# Mutating a minibinder against CD94

Target, natural killer cell antigen CD94: SSCPKMWIGYQCNCYFISNERKPWEESKDFCASKNSSLLQLQNKDDLDFMNHISQRFYWIGLSYNKERSAWLWEDGSAALTPTLFSLLRTVNISNCIVYSSSGFLDEPCRAEMHFICKQQLI

Starting binder: MEIVEEIVEEVKELGKLPKAEEIVKKYPKLTPEEAEELIKELEKYFDPEDDDFINFAAQVKLLVRKKAQ

Co-folded model of the target and the binder:
């Protein structure tokens, strides 16, 4: 059926754009409580969605995993696109990642930022 | 730092936040460290909890980092 109330449907996904700012971990927990996850930029549809909304920076579901020594999306896949890989080599691994249509940036995980949750329509 | 002070004075005279792109275009030698200092100094004049300021700060840092590569 359709997306939950207050969520935006685009292609096969539902997206929630927060009105509130939260630290990264709280943003992750909020999305989880809604049977969703922080935005993962998995395909062209996700990028197209981001290009249609405001140019604000949002927490996304990308974090550094010490055991794997790698930046991972919330689904456990590695962040391997050349542009993102190059950026992530220079950032502070203790920080979290925000995204806008302008690009990726690391910020202290305790900073309060708007965030986007993503849930598949199935 | 001299470049940071110059930008701060320019923003104060303007009385509002300019577009981040305009700053980076006018001051292409601004370093990531100077960008951080600039944001810290501007927090004396703009509300650091304001969405417009937060987005401005992030955009400046992003654009400066891109030029440094």
């Amino acid at each position: 059926s359709s997306c939950p109330k207050m969520w935006i449907g685009y292609q096969c996904n539902c997206y929630f754009i927060s009105n509130e700012r939260k630290p990264w971990e709280e943003s992750k927990d909020f999305c989880a409580s809604k049977n969703s996850s922080l935005l993962q930029l998995q395909n062209k549809d996700d990028l197209d969605f981001m290009n249609h909304i405001s140019q604000r920076f949002y927490w996304i579901g990308l974090s550094y995993n010490k055991e794997r020594s790698a930046w991972l999306w919330e689904d456990g896949s590695a962040a391997l696109t050349p542009t993102l890989f190059s950026l992530l080599r220079t950032v502070n691994i203790s920080n979290c990642i925000v995204y806008s249509s302008s690009g990726f940036l690391d910020e202290p995980c305790r900073a309060e930022m708007h965030f986007i949750c993503k849930q598949q329509l199935i | 730092m001299e470049i940071v002070e110059e930008i701060v004075e320019e923003v104060k005279e303007l009385g509002k936040l300019p577009k981040a792109e305009e700053i980076v275009k006018k001051y292409p030698k601004l370093t990531p460290e100077e960008a951080e200092e600039l944001i810290k100094e501007l927090e004396k004049y703009f509300d650091p909890e304001d969405d417009d300021f937060i987005n401005f700060a992030a955009q400046v840092k992003l654009l400066v980092r891109k030029k440094a590569q």

Every structure and binding outcome here came from computation, not from experiment.

## Round 1: Lys67Ala

Lys67Ala was predicted to be advantageous, and it became the current lead. Neither side chain at this position in the binder's fourth helix made steady contact with CD94. Binder Asp51 gained packing against target Arg56, so any benefit was probably indirect.

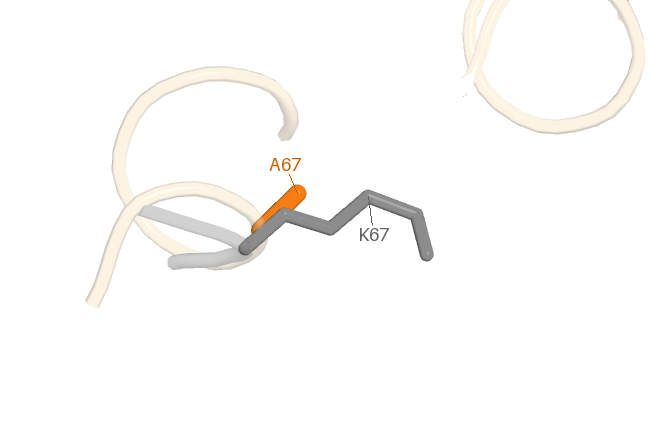
Lys67Ala, with no target residue near enough to draw; close-ups show old side chains in gray, new ones in orange and target residues in blue. In every panel, a dashed line is a polar contact in that particular model; the discussion ignores those that don't recur across predictions.

## Round 2: Arg65Val

Predicted affinity decreased sharply with Arg65Val, so the current lead stayed. Arginine, on helix 4, had packed against target Leu105 and formed a salt bridge with Asp106. The variant had no reliable pose, plausibly because valine offers neither the reach nor the charge.

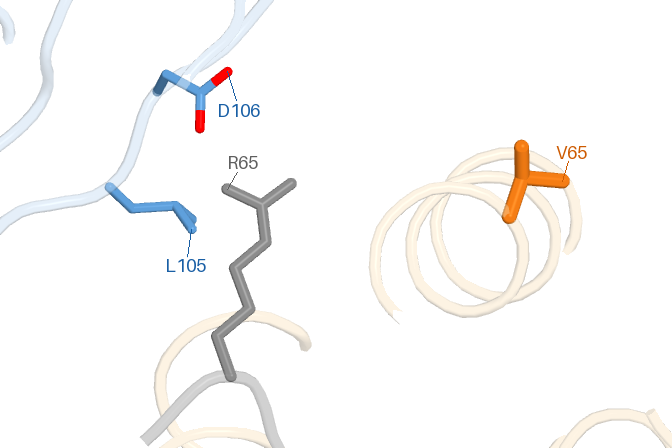
Arg65Val, overlaid on the earlier pose, with target Leu105 and Asp106.

## Round 3: Leu62Val

Leu62Val was predicted to bind much more weakly. Leucine, also on helix 4, had rested on target Phe57, Ser102 and Gly103. Valine traded Gly103 for Leu105, and binder Asp51 lost its packing on target Arg56. A shorter, beta-branched side chain may have seated the helix differently.

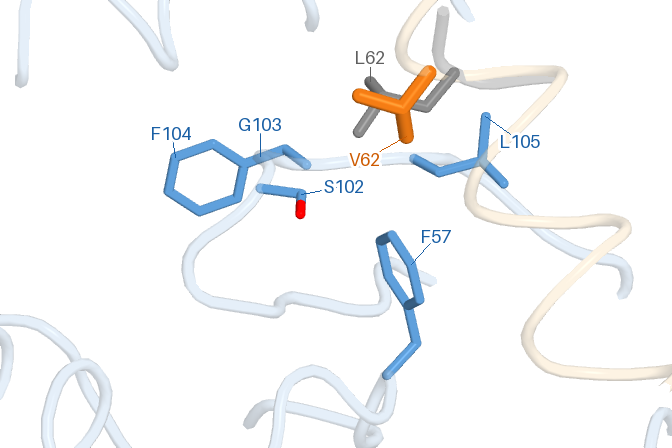
Leu62Val with target Phe57, Ser102, Gly103 and Leu105.

## Round 4: Glu49Ile/Lys61Arg/Leu62Ile

Glu49Ile/Lys61Arg/Leu62Ile was predicted to be severely damaging and gave no dependable pose. In the current lead, loop residue Glu49 formed a salt bridge and a backbone hydrogen bond with target Arg21. Lys61, on helix 4, lay against target Leu105 and paired with Glu107. Removing the acid or reshaping either helix residue could have been responsible.

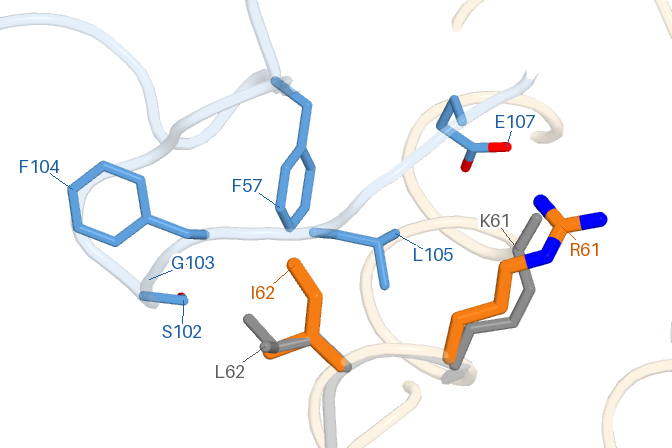
Lys61Arg and Leu62Ile, overlaid on the earlier pose, with target Phe57, Ser102, Leu105 and Glu107.

## Round 5: Asp51Glu

Asp51Glu caused a large decrease in predicted affinity. Like aspartate, glutamate on helix 4 formed salt bridges with target Arg21 and Arg56 and hydrogen-bonded to His114. But its packing on Arg56 disappeared, as did binder Asn55's hydrogen bond to the target Phe57 backbone. The extra methylene apparently disturbed the spacing.

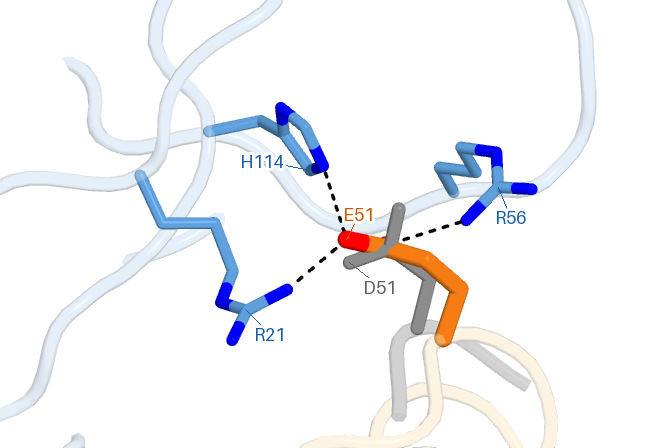
Asp51Glu with target Arg21, Arg56 and His114.

## Round 6: Glu6Lys/Asp51Glu/Ala68Leu

Glu6Lys/Asp51Glu/Ala68Leu was also predicted to bind far more weakly. Binder positions 6, in helix 1, and 68, in helix 4, had no steady target contact before or after. The losses repeated those of Asp51Glu alone, making it the likely cause.

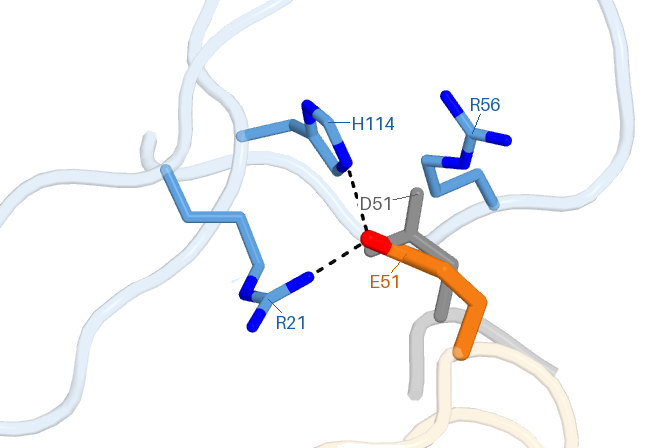
Asp51Glu in the triple mutant, with target Arg21, Arg56 and His114.

## Round 7: Glu49Tyr/Arg65Lys/Gln69Asn

For Glu49Tyr/Arg65Lys/Gln69Asn, predicted affinity decreased steeply, and the pose was uncertain. Tyrosine removed the charge facing target Arg21, lysine shortened the partner of target Asp106, and the binder's terminal Gln69 had only grazed target Thr90. This round could not separate their effects.

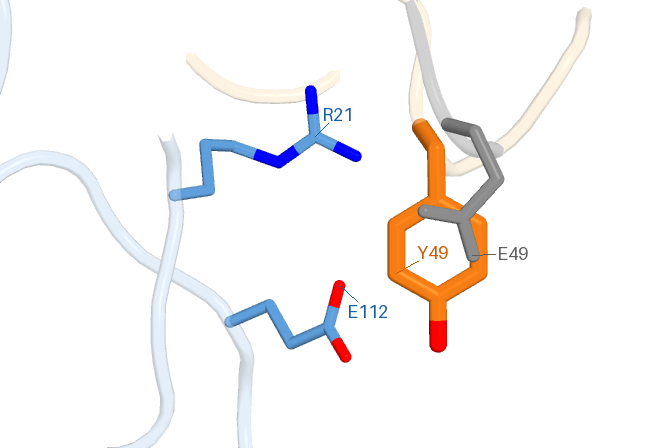
Glu49Tyr, overlaid on the earlier pose, with target Arg21 and Glu112.

## Round 8: Lys66Glu

Lys66Glu was predicted to be very damaging. Near the end of helix 4, lysine had hydrogen-bonded to the backbone of target Ser102. Glutamate cannot donate that bond and reverses the charge, which may explain why no convincing pose emerged.

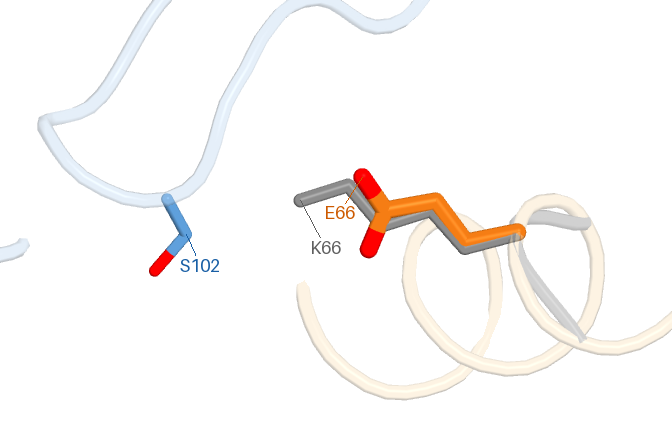
Lys66Glu, overlaid on the earlier pose, with target Ser102.

## Round 9: Gln59Phe

With Gln59Phe, the binder was predicted to bind much more weakly. Glutamine, midway along helix 4, had packed on target Phe57 and hydrogen-bonded to Ser102. Phenylalanine touched both, plus Gln55, but without that bond. Binder Glu49 lost its backbone bond to target Arg21, and binder Asp51 let go of Arg56, suggesting that the ring displaced the binder.

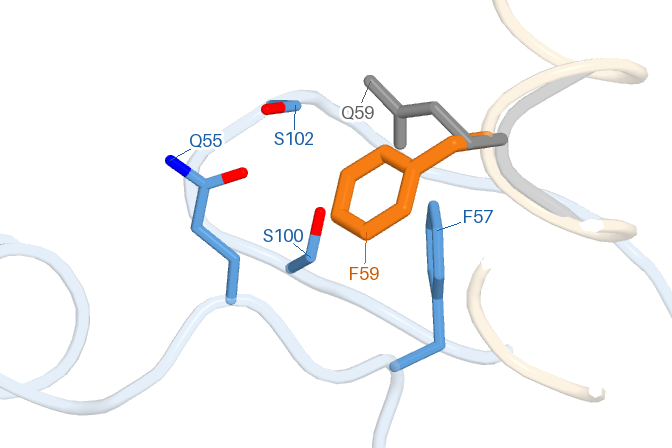
Gln59Phe with target Gln55, Phe57 and Ser102.

## Round 10: Leu62Met

Predicted affinity decreased greatly with Leu62Met. Methionine kept leucine's contacts and added target Leu105, but binder Asp51 lost its packing on target Arg56, and binder Gln59 its hydrogen bond to Ser102. The longer side chain seemed to gain locally at its neighbors' expense.

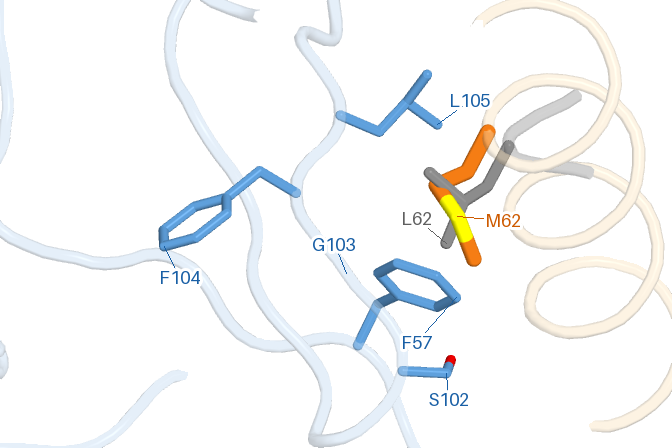
Leu62Met with target Phe57, Ser102, Gly103 and Leu105.

## Round 11: Asp51Asn

Asp51Asn was predicted to be highly damaging, leaving no trustworthy pose. Asparagine is about aspartate's size but cannot form salt bridges with target Arg21 and Arg56. Taken with the glutamate result, this suggested a need for both negative charge and short reach.

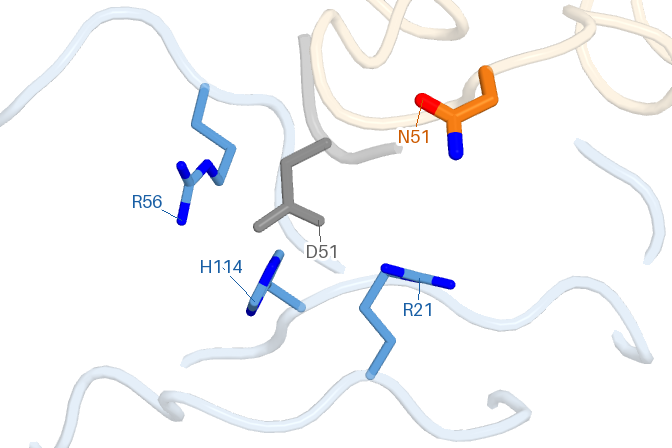
Asp51Asn, overlaid on the earlier pose, with target Arg21, Arg56 and His114.

## Round 12: Ile54Leu

Ile54Leu decreased predicted affinity dramatically. Isoleucine, on helix 4, had nestled against target Arg21 and Met113, whereas the leucine variant could not be placed reliably. These side chains are isomers, so the branch position probably mattered.

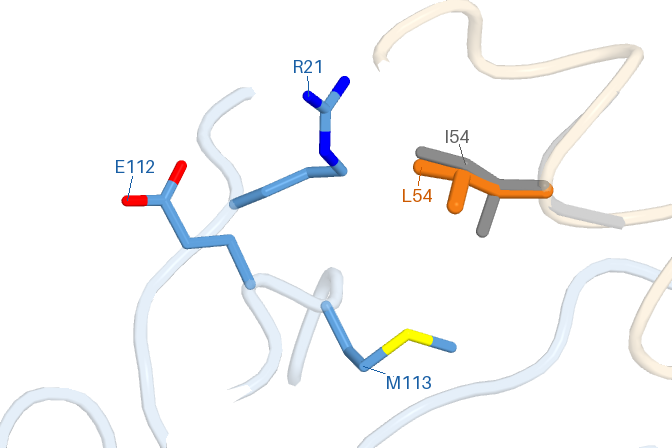
Ile54Leu, overlaid on the earlier pose, with target Arg21 and Met113.

## Round 13: Arg65Lys

On its own, Arg65Lys was predicted to bind far more weakly, with no settled pose. Lysine kept the positive charge, but arginine's length and broad guanidinium group may have been needed to lie along target Leu105 while engaging Asp106. This mutation could have accounted for round 7 by itself.

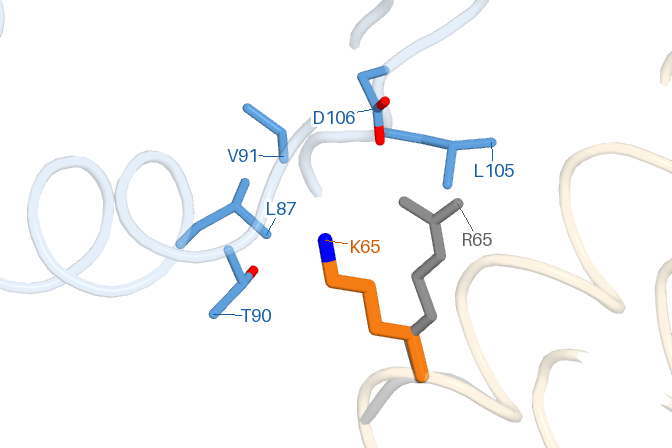
Arg65Lys, overlaid on the earlier pose, with target Thr90, Leu105 and Asp106.

## Round 14: Ala58Leu

Ala58Leu increased predicted affinity and joined Lys67Ala in the current lead. Alanine, in the middle of helix 4, had touched only target Phe57. Leucine also reached Leu105, Glu107 and Met113, and binder Leu62 gained contact with Leu105. Filling this largely hydrophobic space apparently outweighed the loss of binder Ile54's packing on Met113 and binder Asn55's bond to the Phe57 backbone.

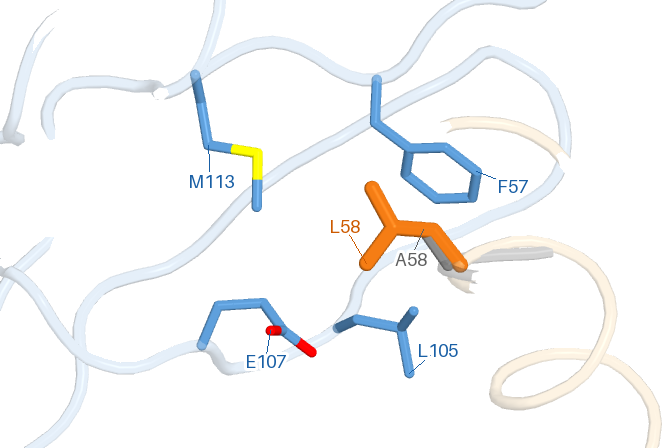
Ala58Leu with target Phe57, Leu105, Glu107 and Met113.

## Round 15: Leu62Met

This time Leu62Met was predicted to be tolerated, leaving binding about unchanged, and it was not carried forward. Methionine kept target Phe57, Ser102 and Gly103 but gave up Leu105. The only sequence difference from round 10 was binder Leu58, which perhaps steadied the helix enough to accommodate it.

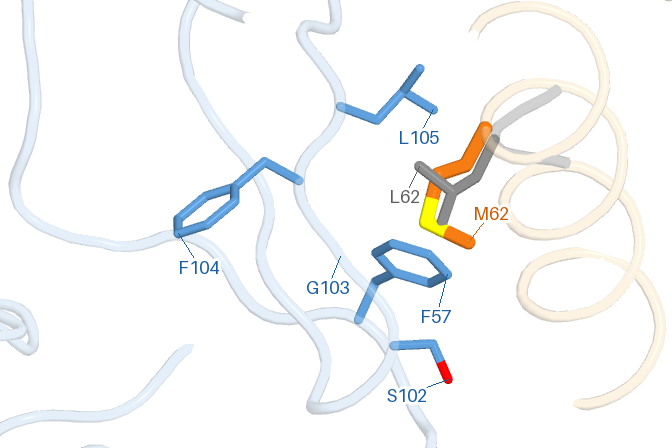
Leu62Met in the Leu58 binder, with target Phe57, Ser102, Gly103 and Leu105.

## Round 16: Gln59Ile

Gln59Ile was predicted to be strongly damaging, and its pose was unreliable. Isoleucine could not reproduce glutamine's hydrogen bond to target Ser102, and its branch near the backbone may have fitted poorly beside target Phe57.

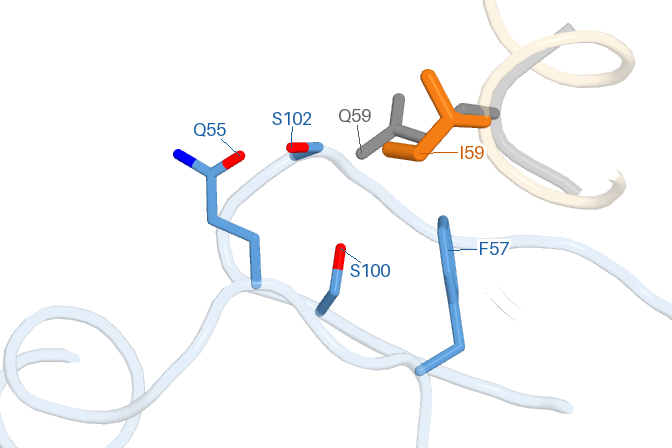
Gln59Ile with target Gln55, Phe57 and Ser102.

## Round 17: Glu2Ser/Glu34Gln/Gln59Met

Glu2Ser/Glu34Gln/Gln59Met was predicted to bind more tightly and became the current lead. Binder positions 2, in the opening loop, and 34, in helix 3, had no steady target contact either way. Met59 packed on target Phe57 and Ser102 without glutamine's hydrogen bond. Its flexible, unbranched chain may have fitted where phenylalanine and isoleucine had not, but removing the distant negative charges could also have contributed.

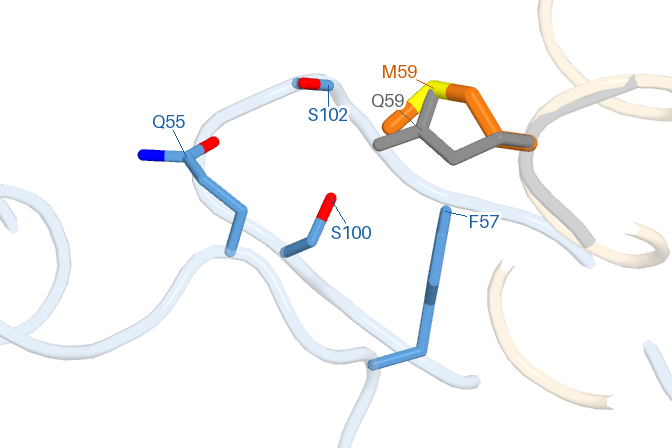
Gln59Met with target Gln55, Phe57 and Ser102.

## Round 18: Asp51Pro/Met59Ile/Leu62Ile

Predicted affinity decreased heavily with Asp51Pro/Met59Ile/Leu62Ile, and no credible pose remained. Proline removed the acid serving target Arg21 and His114 and could have distorted helix 4. The isoleucines put beta branches where methionine and leucine had covered target Phe57 and Ser102. Any of these could have contributed.

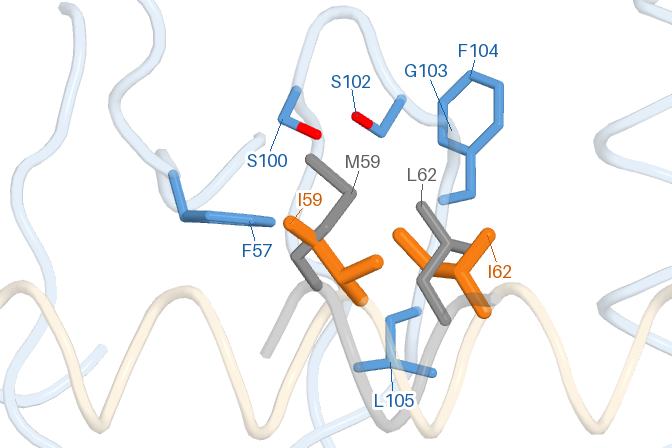
Met59Ile and Leu62Ile with target Phe57, Ser102, Gly103 and Leu105.

## The final design

The best design came from round 17. It carried Glu2Ser/Glu34Gln/Ala58Leu/Gln59Met/Lys67Ala and was predicted to bind far more tightly than the starting binder, with a confidently modelled interface.

Final binder: MSIVEEIVEEVKELGKLPKAEEIVKKYPKLTPEQAEELIKELEKYFDPEDDDFINFALMVKLLVRKAAQ

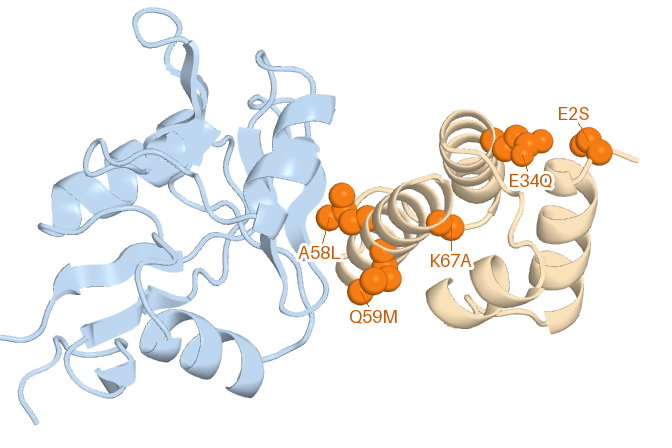
The final complex, with the target pale blue, the binder pale orange and side chains that differ from the start as orange spheres.

## What CD94 wants from a binder

The predictions favored an interface carried by helix 4 and the loop before it. At its center, binder Leu58 covered target Phe57, Leu105 and Met113. Beside it, position 59 suited a flexible, unbranched side chain, with methionine in the best design. Position 62 favored leucine, with methionine tolerated only alongside Leu58.

At one end, the predictions favored the short, acidic binder Asp51 facing target Arg21 and His114, with binder Ile54 against Arg21. Binder Glu49 also paired with Arg21, though it sat near the like-charged target Glu112 and was never mutated alone. At the other end, binder Arg65 met target Asp106, and binder Lys66 bonded to the Ser102 backbone. Binder Lys61 paired with target Glu107, but it too was never tested alone.

The predictions argued against beta branching at binder positions 59 and 62, phenylalanine at 59, and an acid at 66. Even the conservative Asp51Glu, Asp51Asn, Ile54Leu and Arg65Lys were predicted to be very damaging, suggesting that this surface selects for side-chain length and shape as well as charge.